The target is a DNA binding protein from Poushouvirus, possibly just one domain of it.

Target sequence: MDDFLLHSLGKSLRSLELCGDSLDELLLPRSAPGADGAGVAPSQMGSRPPLSIPIVDLKVETERVLCFWSGLLAQTLGVRCVESRAVAARAEFLSHWLLELEQMPWAERCASEVIAQSRLVVATVEDAGSEPVREPIELGSVREVVSWARLLGYRVSVRSAYRWISEGRLASIGEEGAAAVIRLDDLLECCGRLGKIDVAQRVC

Starting binder: SSSREIVEEVKEELREIGEEFLEEIRERELSEREFFEMLEELRDIYKDLISRHDFSEEELDEIYEVEFRVKRSLRQEFRRQ

Every structure and binding effect here comes from computation rather than experiment.

## Mutant 1: F35W

We begin with F35W, which is predicted to bind far worse than the starting design, our first template. The binder's Phe35, in helix 2, has no steady contact with the target, yet with tryptophan there the complex cannot be modelled reliably. Perhaps the larger ring disturbs the binder's own packing.

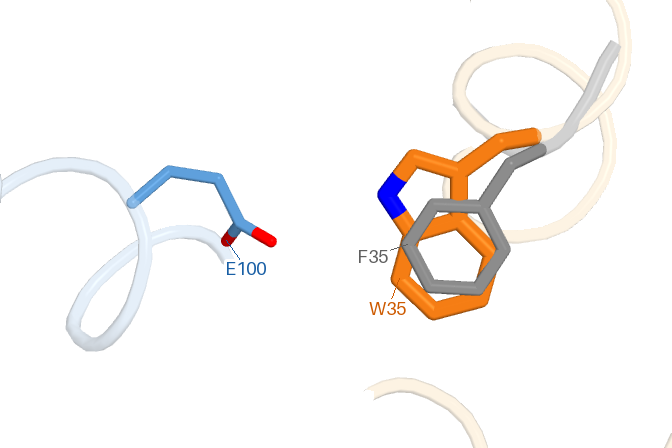
F35W near the target's Glu100, with the old side chain gray, the new one orange and target residues blue. Throughout, dashed lines are the polar contacts of just the one model drawn; the text counts only contacts that most of the models share.

## Mutant 2: R43K

R43K is also predicted to bind far worse. In the template, Arg43 of helix 2 rests against the target's Glu92 and His96 and forms a salt bridge with that glutamate. Lysine keeps the charge but yields no trustworthy binding mode, so positive charge alone seems insufficient.

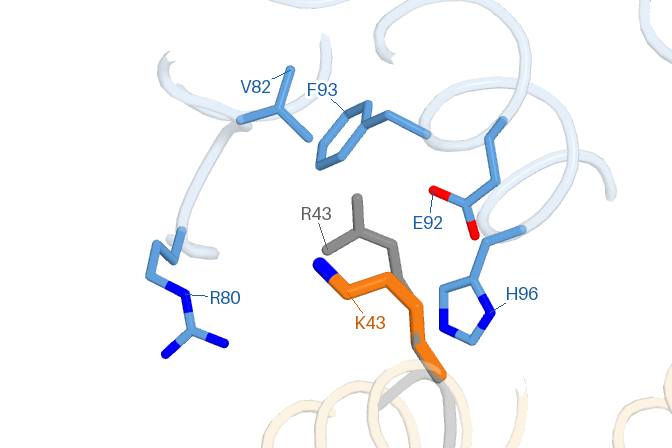
R43K with the target's Arg80, Val82, Glu92, Phe93 and His96.

## Mutant 3: E57K/D61P/R79D

With E57K/D61P/R79D, all in helix 3, predicted binding is much worse and the binder's placement is uncertain. The template's Asp61 forms a salt bridge with the target's Arg14, while its Glu57 and Arg79 only graze the target's Leu18 and Gln103, respectively. Proline removes that bridge and could bend the helix, but we cannot single out one swap.

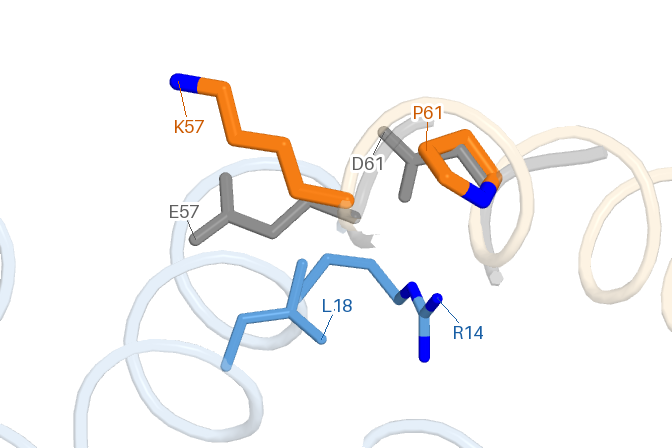
D61P and E57K with the target's Arg14 and Leu18.

## Mutant 4: E40F

Next comes E40F, predicted to bind far worse. The binder's Glu40, in helix 2, lies against the target's Val79 and Trp97 and hydrogen bonds to the backbone of its Arg80. Phenylalanine might seem suited to those hydrophobic neighbours, but it cannot make the bond, and no dependable arrangement emerges.

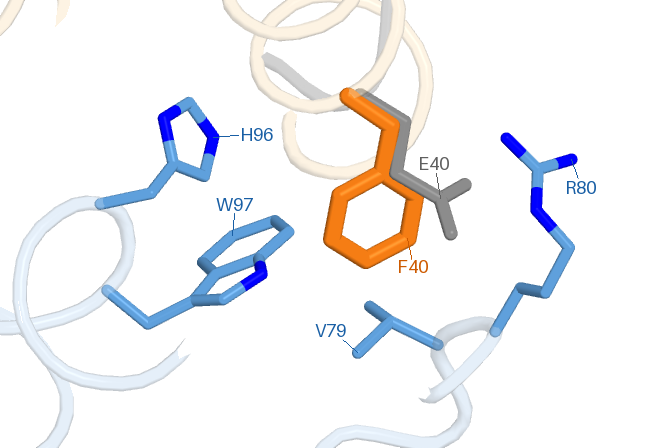
E40F with the target's Val79, Arg80, His96 and Trp97.

## Mutant 5: R43L/K47N/R79T

The prediction for R43L/K47N/R79T is much worse binding, with no convincing fit. The template's Arg43 and Lys47 both meet the target's Glu92 from helix 2, and its Arg79 hardly reaches the target. Removing both positive charges beside that glutamate is a plausible cause, though the swaps are not separated.

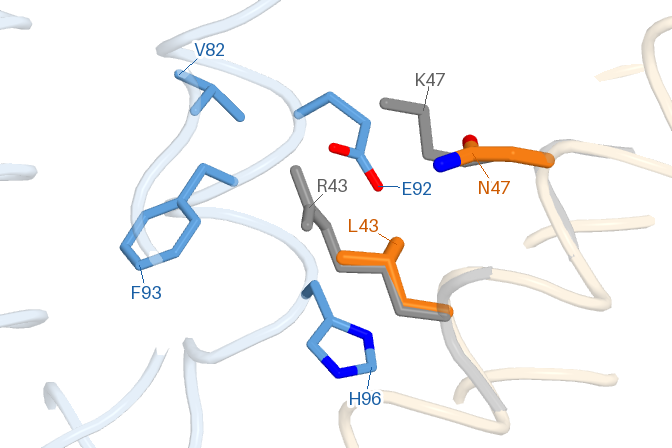
R43L and K47N with the target's Val82, Glu92, Phe93 and His96.

## Mutant 6: L60E

L60E is predicted to bind worse. The binder's Leu60, in helix 3, touches the target's Leu18 and hydrogen bonds through its backbone to the target's Arg14. Glutamate trades these for a salt bridge with that arginine. Elsewhere, the binder's Lys47 gains a bridge to the target's Glu92, and its Leu39 loses a backbone bond to the target's His96. The new charge pairs apparently do not repay the losses.

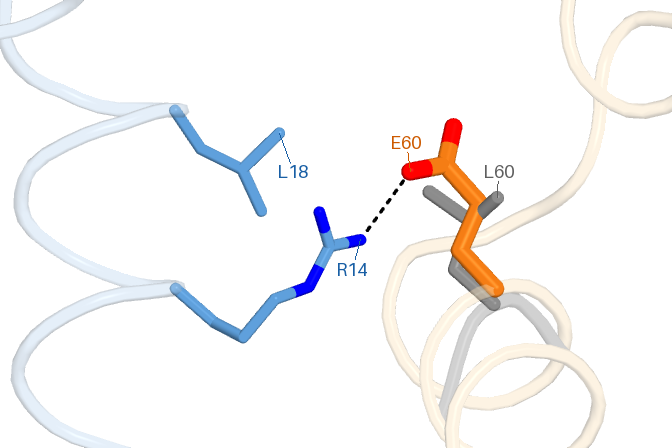
L60E with the target's Arg14 and Leu18.

## Mutant 7: E40T

For E40T, predicted binding is again far worse, and the binder finds no clear position. Threonine is polar but probably too short to reach the backbone of the target's Arg80 or cover its Val79 and Trp97. Taken with E40F, this suggests that glutamate's length and polar tip both help.

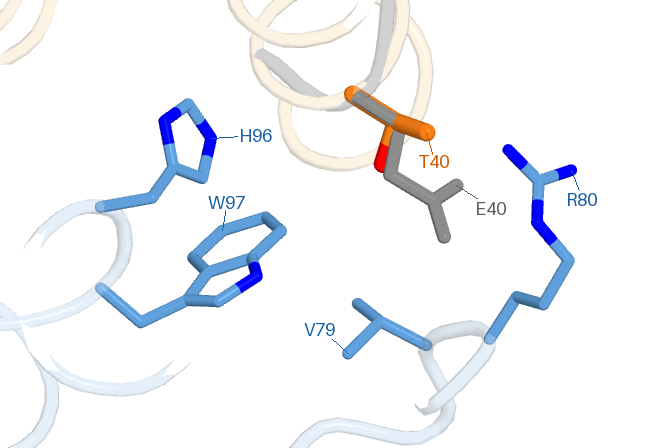
E40T with the target's Val79, Arg80, His96 and Trp97.

## Mutant 8: R43H

R43H is predicted to bind better and becomes the template. Histidine gives up the salt bridge to the target's Glu92, but stays against the target's His96 and now hydrogen bonds to it. A compact, flat ring may seat better here than a long arginine or lysine.

Other contacts adjust too. The binder's Tyr64 gains a bond to the backbone of the target's Ser95, and its Phe68 reaches the target's Leu98. Meanwhile, the binder's Leu39 and Glu40 lose their hydrogen bonds, and its Arg75 leaves the target's Leu99.

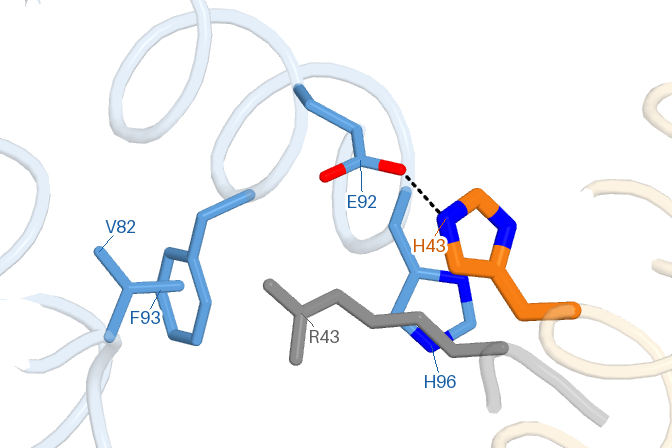
R43H with the target's Val82, Glu92, Phe93 and His96.

## Mutant 9: Y64S

Y64S gives far worse predicted binding than this new template. The binder's Tyr64, in helix 3, leans on the target's Arg14 and hydrogen bonds to both the side chain and backbone of its Ser95. Serine keeps a hydroxyl but makes no lasting contact, presumably for lack of reach. The binder shifts, its His43 loses the bond to the target's His96, and its Arg75 returns to the target's Leu99.

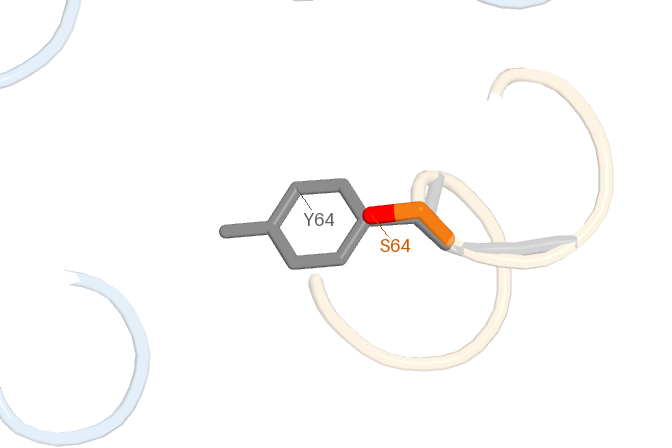
Y64S, with no target residue near enough to be drawn.

## Mutant 10: K47R

With K47R, the binder is predicted to bind better, and we carry the swap forward. The template's Lys47 only brushes the target's Glu92, whereas arginine forms a salt bridge with it. The longer reach and broader charged group likely restore the pairing that R43H removed. The gain comes even though the binder's His43 stops hydrogen bonding to the target's His96.

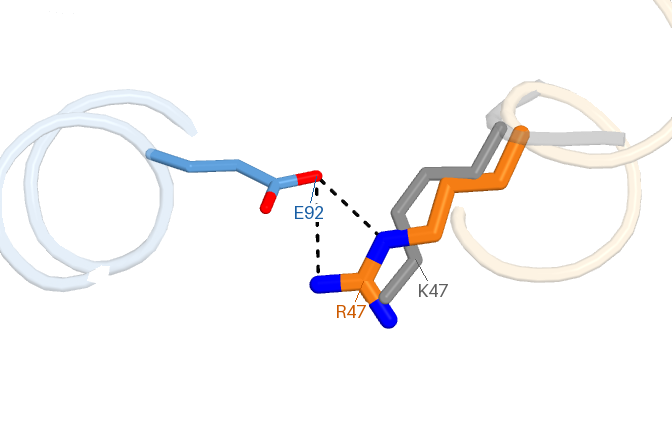
K47R with the target's Glu92.

## Mutant 11: L39A

L39A is predicted to bind much worse. In the template, Leu39 of helix 2 nestles against the target's Trp97. Alanine leaves the complex without a reliable structure, which suggests that this tryptophan needs a substantial hydrophobic partner.

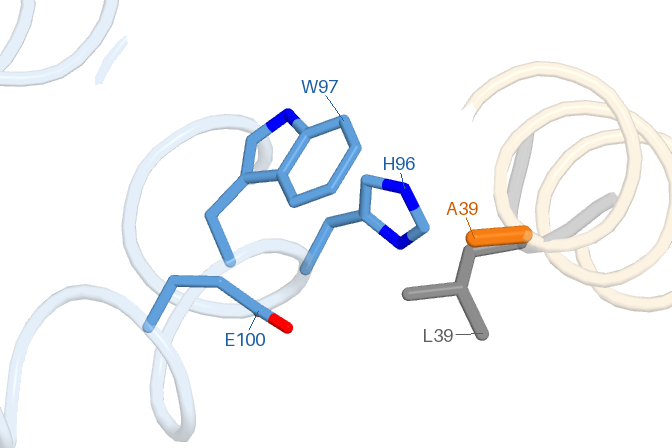
L39A with the target's His96, Trp97 and Glu100.

## Mutant 12: H43Q

Predicted binding becomes far worse with H43Q. In the current template, His43 sits against the target's His96 and hydrogen bonds to its Glu92, and glutamine keeps only the first contact. The binder's Tyr64 also loses its bond to the target's Ser95, and its Phe68 leaves the target's Leu98. Contacts regained by the binder's Leu39 and Glu40 do not compensate. Histidine's rigid ring may help position both helices.

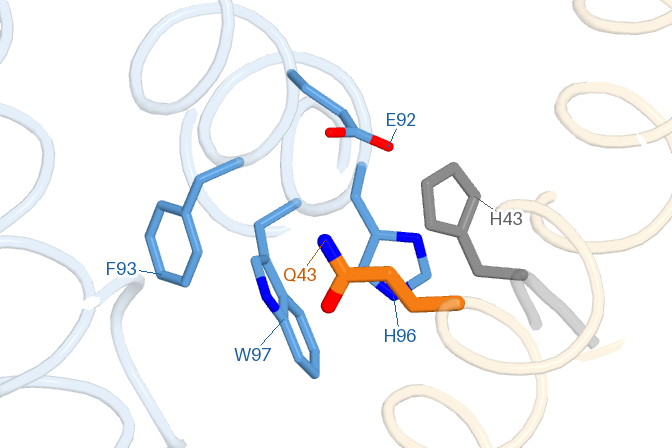
H43Q with the target's Glu92, Phe93, His96 and Trp97.

## Mutant 13: Y64F

The Y64F mutant is predicted to bind worse. Phenylalanine still lies against the target's Arg14 and touches its Ser95, but lacks the hydroxyl for tyrosine's hydrogen bond to that serine. The penalty is milder than for Y64S, so the ring seems to do much of the work, with the hydroxyl adding to it.

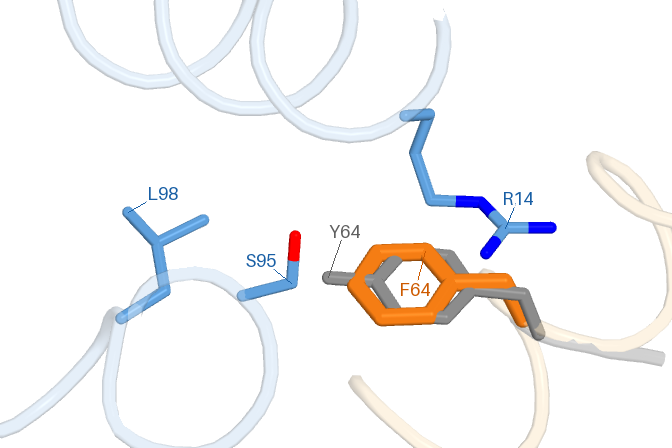
Y64F with the target's Arg14, Ser95 and Leu98.

## Mutant 14: F36Y

F36Y is predicted to bind about as well as the template, which we keep. The binder's Phe36, in helix 2, covers the target's Leu77, Val79, Trp97 and Glu100. Tyrosine retains all but the glutamate contact, so this mostly hydrophobic patch appears to accept either ring.

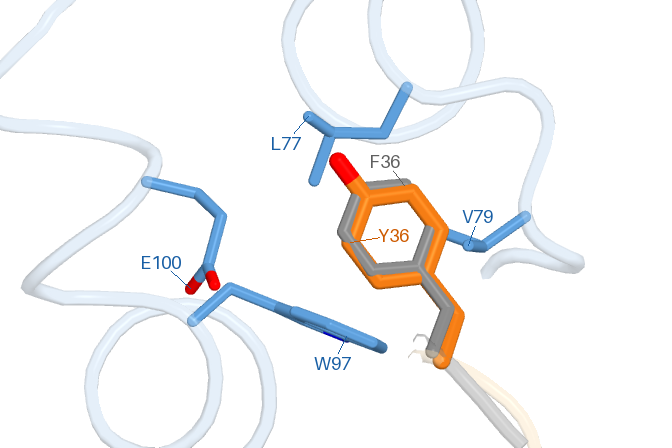
F36Y with the target's Leu77, Val79, Trp97 and Glu100.

## Mutant 15: E29P/F55L/F68L

E29P/F55L/F68L is predicted to bind better and takes over as the template. Binder positions 29 and 55 lie in loops, without steady target contact before or after. In helix 3, Leu68 meets the target's Leu98 and Leu99, as Phe68 did.

The binder shifts, settling its His43 against the target's Glu92 and giving its Glu65 a salt bridge to the target's Arg14. Its Tyr64 exchanges a hydrogen bond to the target's Ser95 side chain for close packing. A smaller residue at 68 or altered loops could allow this reseating, but no swap can take the credit alone.

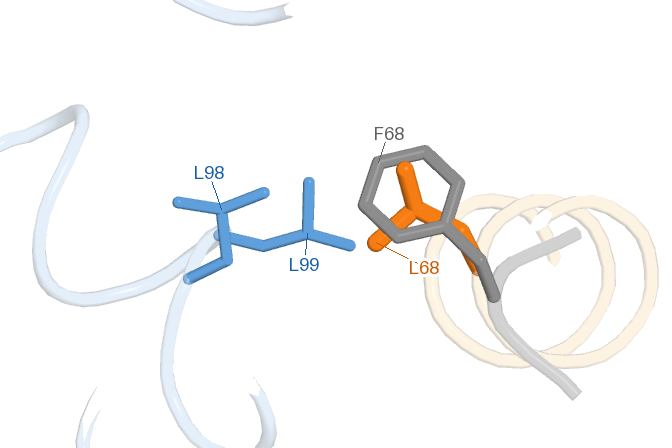
F68L with the target's Leu98 and Leu99.

## Mutant 16: Y46M

Y46M is predicted to bind far worse. Neither tyrosine nor methionine at this helix 2 position makes steady contact with the target. The binder's Tyr64 comes away from the target's Ser95, while its Arg47 packs more closely on the target's Glu92. These small changes hardly explain the drop, though Tyr46 may support the binder's own fold.

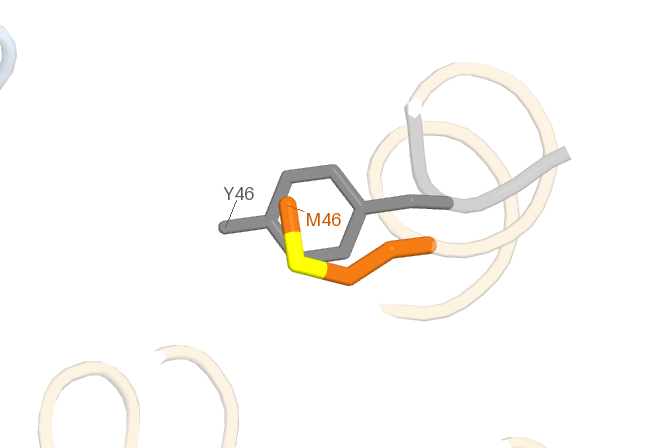
Y46M, with no target residue close enough to be shown.

## What the predictions favor

The best design is mutant 15, which carries E29P/R43H/K47R/F55L/F68L. It has a confidently modelled interface and is predicted to bind far better than the start.

Final binder: SSSREIVEEVKEELREIGEEFLEEIRERPLSEREFFEMLEELHDIYRDLISRHDLSEEELDEIYEVELRVKRSLRQEFRRQ

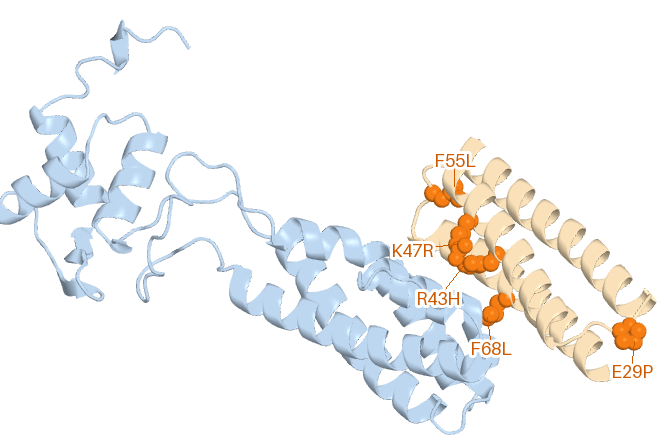
The final complex, with the target pale blue, the binder pale orange and side chains that differ from the start as orange spheres.

On binder helix 2, the predictions favor an aromatic ring at 36 for the target's Leu77, Val79 and Trp97, with leucine at 39 and glutamate at 40 against that tryptophan. They favor histidine at 43, between the target's Glu92 and His96, and arginine at 47 to pair with the glutamate.

On helix 3, they favor tyrosine at 64, spanning the target's Arg14 and Ser95, and leucine over glutamate at 60. The best model also sets acids at 61 and 65 against the target's Arg14, and a hydrophobic side chain at 68 on its Leu98 and Leu99. The binder's Lys71 bonds to the target's His96, and its Arg72 and Arg75 rest on the target's Leu99, although these were never varied.

The predictions argue against shrinking binder residues 39 or 64, putting phenylalanine or threonine at 40, or using lysine or glutamine at 43. They also favor keeping the binder's Phe35 and Tyr46, which seem to matter without steadily touching the target.